Mutating a minibinder against MJ0287

The target is the uncharacterized protein MJ0287 from Methanocaldococcus jannaschii: MRIPPPLSNNKNRNRRYKRSQFEVIFEILHIIKEGEQIKTRIMYAANLDWRNFSKYIDFLISNGFIKKNKEKFELTELGKKLYSSLYELFEIMNSKP

The starting design is a minibinder of 67 residues: HETIREKLLKVLKRLKKVLGKPSVENAEALIELYEKIAAQGKGSVSERESRARKEYFKRKLDEFLAQ

Predicted complex (target, then binder):
Amino acid sequence: MRIPPPLSNNKNRNRRYKRSQFEVIFEILHIIKEGEQIKTRIMYAANLDWRNFSKYIDFLISNGFIKKNKEKFELTELGKKLYSSLYELFEIMNSKP
Amino acid sequence: HETIREKLLKVLKRLKKVLGKPSVENAEALIELYEKIAAQGKGSVSERESRARKEYFKRKLDEFLAQ
């Protein structure tokens, strides 16, 4: 199962709730897995401001989940494991009881 | 056959290992919270209330995974 990308329909600022930290992490990993390697493109696709995006990227690099090679981001093997584990978790949570 | 509780416990433990976090003591409490929310969603709970309960669980999940 894939998580549908959020629609960038920002007709106003009245969001009812925000994404959890591990939902954002999952989305960033998913975007990179799907082929976006460029920092600004990933940030835009994840619908994050620069400050919050930088915090997530720093976390992901520092813990070895992504790596940067000549301004291009890639998932590490550990990052792939994090992605697949989060995918499974969210799939269980979205299954109908 | 593996239950949802067993699947959740396995994936939560795997996540803690991948994240390098030692604490799994609260995994069962988190699973109990999920089960309560899932059971409550079978009634005539509104979509707004159902969404709020899922968001609450996701916050508790963040806390668990950060330990």

The site is largely helical, with a hydrophobic surface that includes target F22, F65, L82, L86, L89, I92 and M93. The binder's first helix lays L8, V11, L15, V18 and L19 along it, and its second contributes Y34. From the third, K58 forms a salt bridge with target E23, and D62 hydrogen-bonds to the backbone of target Q21 and F22.

All structures and binding changes here are computed by a model, not measured. Each variant is made from the best binder so far, the incumbent, and compared with it.

The first variant combines R14L and E55L, and predicted affinity is far lower. Binder R14 had offered a salt bridge to target E88 and a hydrogen bond to S85, while binder E55 lay against target Y17. Leucine cannot replace arginine's polar bonds, which may contribute to the loss. However, the variant cannot be placed reliably on the target, and neither mutation is tested alone.

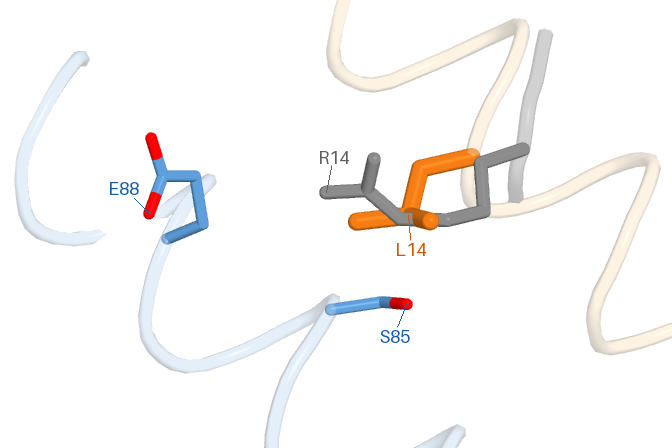
R14L beside target S85 and E88, with the old side chain in gray, the new one in orange and target residues in blue. The close-ups each come from a single predicted structure, whose polar contacts are dashed; some don't hold up in repeat predictions, and the text doesn't count them.

T3S, E55K and R59K together are predicted to be harmless. Binder position 55 gives up target Y17, position 59 loses a faint contact with target K18, and position 3 stays off the interface. Those contacts appear dispensable, but the starting design remains the incumbent.

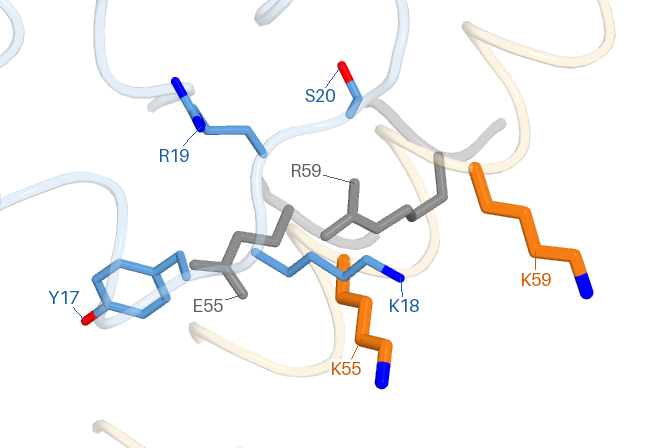
R59K and E55K near target Y17, K18, R19 and S20.

With V24L and S44G, predicted affinity is about the same. Both sit in binder loops and hold no lasting contact with the target before or after. The pair is set aside.

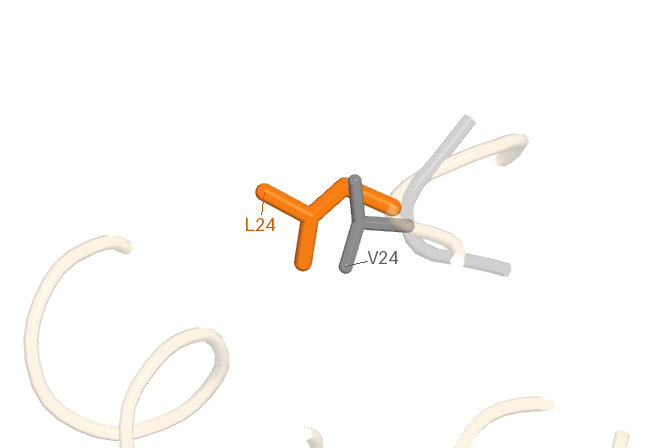
V24L, with no target residue near enough to draw.

The variant carrying L9K, E55K, R59K and K60V comes out behind in the prediction. E55K and R59K were tolerated earlier, so suspicion falls on L9K and K60V, although neither position engages the target. Losing a leucine or adding valine, a poor helix former, might unsettle the binder's fold. Elsewhere, binder L19 parts from target L82.

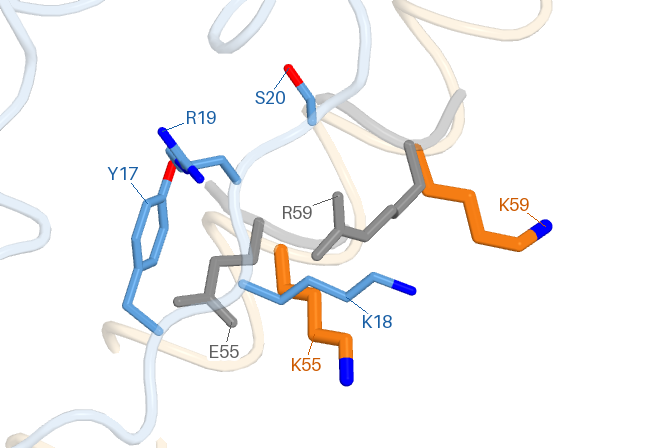
R59K and E55K in this variant, alongside target Y17 through S20.

Pairing S50A with R59K makes little predicted difference, and the starting design stays. Position 50 in the binder's third helix is off the interface, and shortening R59 again removes only a glancing contact with target K18.

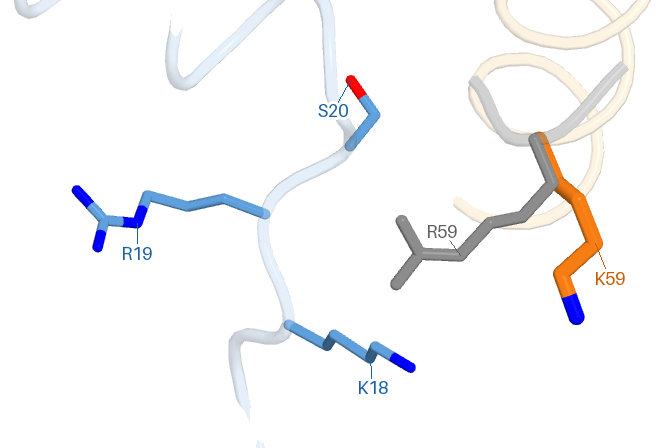
R59K with target K18, R19 and S20.

K7R, V18I, A38R and G41K bring a slight predicted gain. In the binder's first helix, R7 rests against target I92, which lysine only grazed, and the larger I18 adds target F65 to its contacts with L78, K81 and L82. In the second helix, R38 reaches the target's tail, which alanine did not engage, hydrogen-bonding to S95 and the backbone of S95 and K96 while lying against P97. Arginine's length and hydrogen-bond donors suit such exposed backbone. Binder K41 finds no stable partner. The credit cannot be divided, and all four mutations enter the new incumbent.

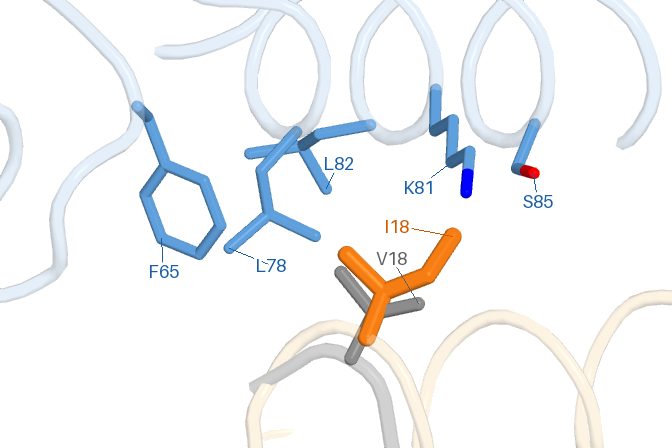
V18I among target F65, L78, K81, L82 and S85.

Adding K36R and S50I leaves predicted affinity level, so neither is adopted here. These positions in the binder's second and third helices make no persistent target contact with either side chain.

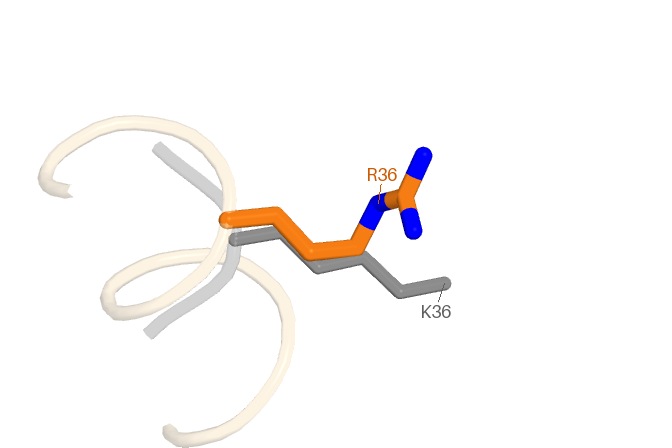
K36R, with no target residue within drawing range.

The combination I18A, R38A, K42E and E55R is predicted to be harmful and is dropped. Binder A18 only skims the hydrophobic patch that isoleucine covered, and A38 keeps target P97 but loses the hydrogen bonds to the tail. Binder R55 puts a positive charge near target R13, while position 42 makes no regular contact. Lost packing, lost hydrogen bonds and repulsion are all plausible causes.

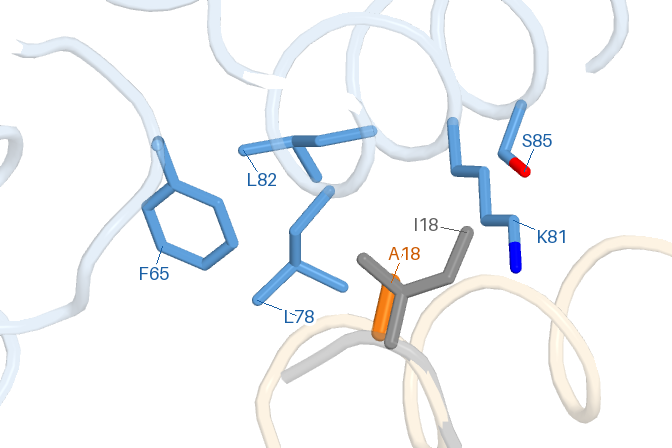
I18A facing target F65, L78, K81, L82 and S85.

E32D, G43A and S50I come out even with the incumbent in the prediction, and it stays. None of these helical binder positions engages the target before or after.

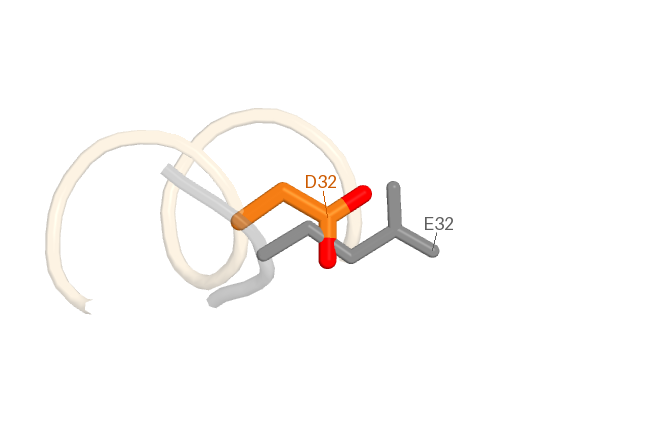
E32D, with no target residue close enough to show.

When N26G accompanies G43A and S50I, predicted affinity is slightly higher, and all three are carried forward. None has a consistent target contact, so the interface does not explain the gain. Comparison with the previous variant points tentatively to N26G, whose flexibility might ease a binder loop.

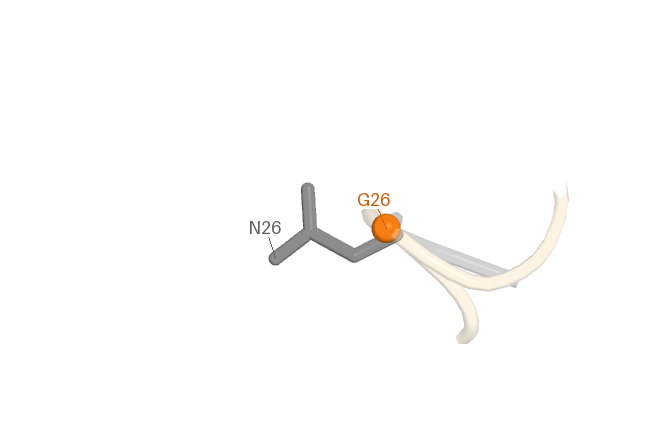
N26G, too far from the target for any of its residues to appear.

I31A with Y34L is predicted to be neutral, leaving the incumbent in place. In the binder's second helix, leucine at 34 keeps the contact with target M93 but lacks the hydroxyl to hydrogen-bond to the backbone of I92. Position 31 is off the interface. The tyrosine's hydrogen bond seems expendable.

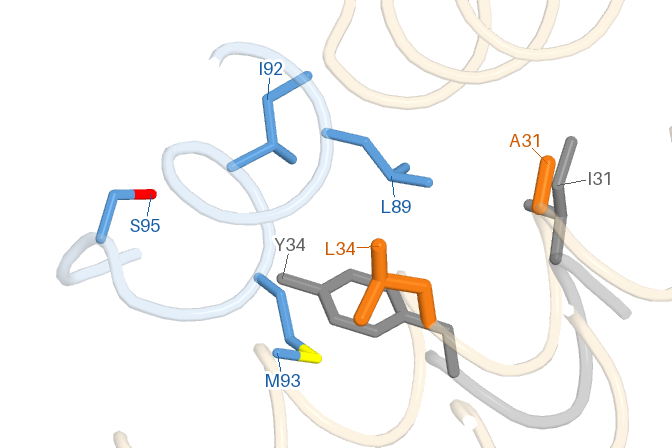
Y34L and I31A with target L89, I92, M93 and S95.

Y34L with S44G comes out ahead in the prediction and becomes the incumbent. Binder L34 again keeps target M93 and gives up the hydrogen bond, while loop position 44 remains off the interface. Elsewhere, binder R38 regains a hydrogen bond to the backbone of target S95, and binder K41 meets target P97, suggesting a better seat against the tail. Each mutation appeared earlier in a neutral variant, so the benefit may depend on their combination or background.

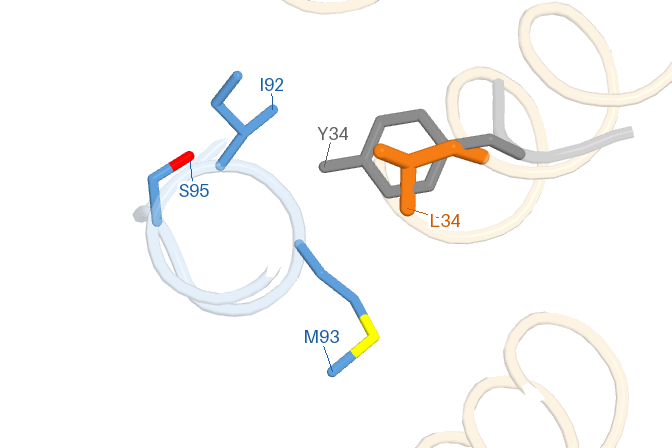
Y34L next to target I92, M93 and S95.

K41F and K58H yield neither a predicted gain nor a loss, and are not kept. Binder position 41 moves from target P97 to S95 and K96. Binder H58 replaces the salt bridge to target E23 with a hydrogen bond, keeping F90 but losing M93. A polar partner for E23 may suffice, unless the two mutations offset each other.

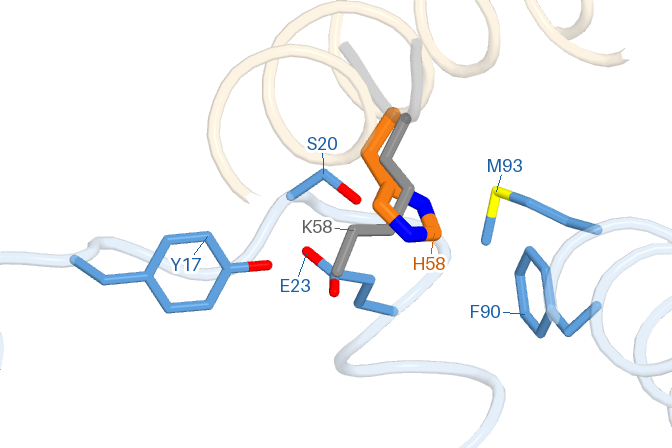
K58H amid target Y17, S20, E23, F90 and M93.

L12V and I18V are predicted to be harmless, and the incumbent holds. Binder position 12 loses only a marginal contact with target L89. Valine at 18 now reaches the same target residues as isoleucine, including F65, so the extra carbon appears unnecessary here.

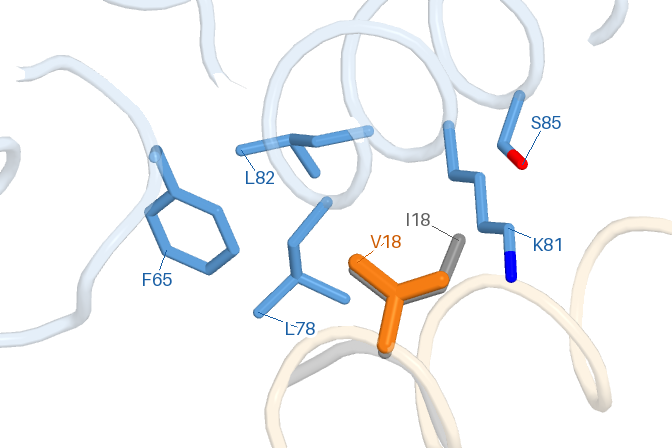
I18V against target F65, L78, K81, L82 and S85.

The best design is therefore the one made by adding Y34L and S44G, which also carries K7R, V18I, N26G, A38R, G41K, G43A and S50I. Its predicted affinity is far higher than that of the starting design, and its interface is modelled with confidence.

Its sequence is: HETIRERLLKVLKRLKKILGKPSVEGAEALIELLEKIRAQKKAGVSEREIRARKEYFKRKLDEFLAQ

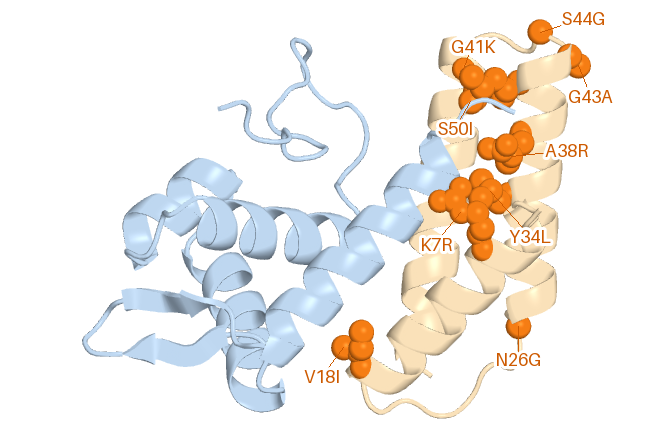
The final complex, with the target in pale blue, the binder in pale orange and side chains that differ from the start as orange spheres.

Against this target, the predictions favor a hydrophobic binder face in which V11, L15, isoleucine or valine at 18, and L19 cover the surface running from target L89 to F65 and F22. Binder L34 and F57 meet target M93, with L61 on target L89 and L65 on target F22. Of these binder positions, only 18 and 34 were varied, so the case for the others rests on modelled contacts.

Around that face, the favored design pairs binder R14 with target E88, a hydrogen-bond donor such as lysine at 58 with target E23, and the unvaried D62 with the backbone of target Q21 and F22. A long donor, R38, reaches the target's tail. Judging from variants with several mutations at once, the predictions disfavor leucine at 14 together with 55, alanine at 18 and 38, arginine at 55 near the target's basic loop, and L9K with K60V, which may disturb the binder's own helices.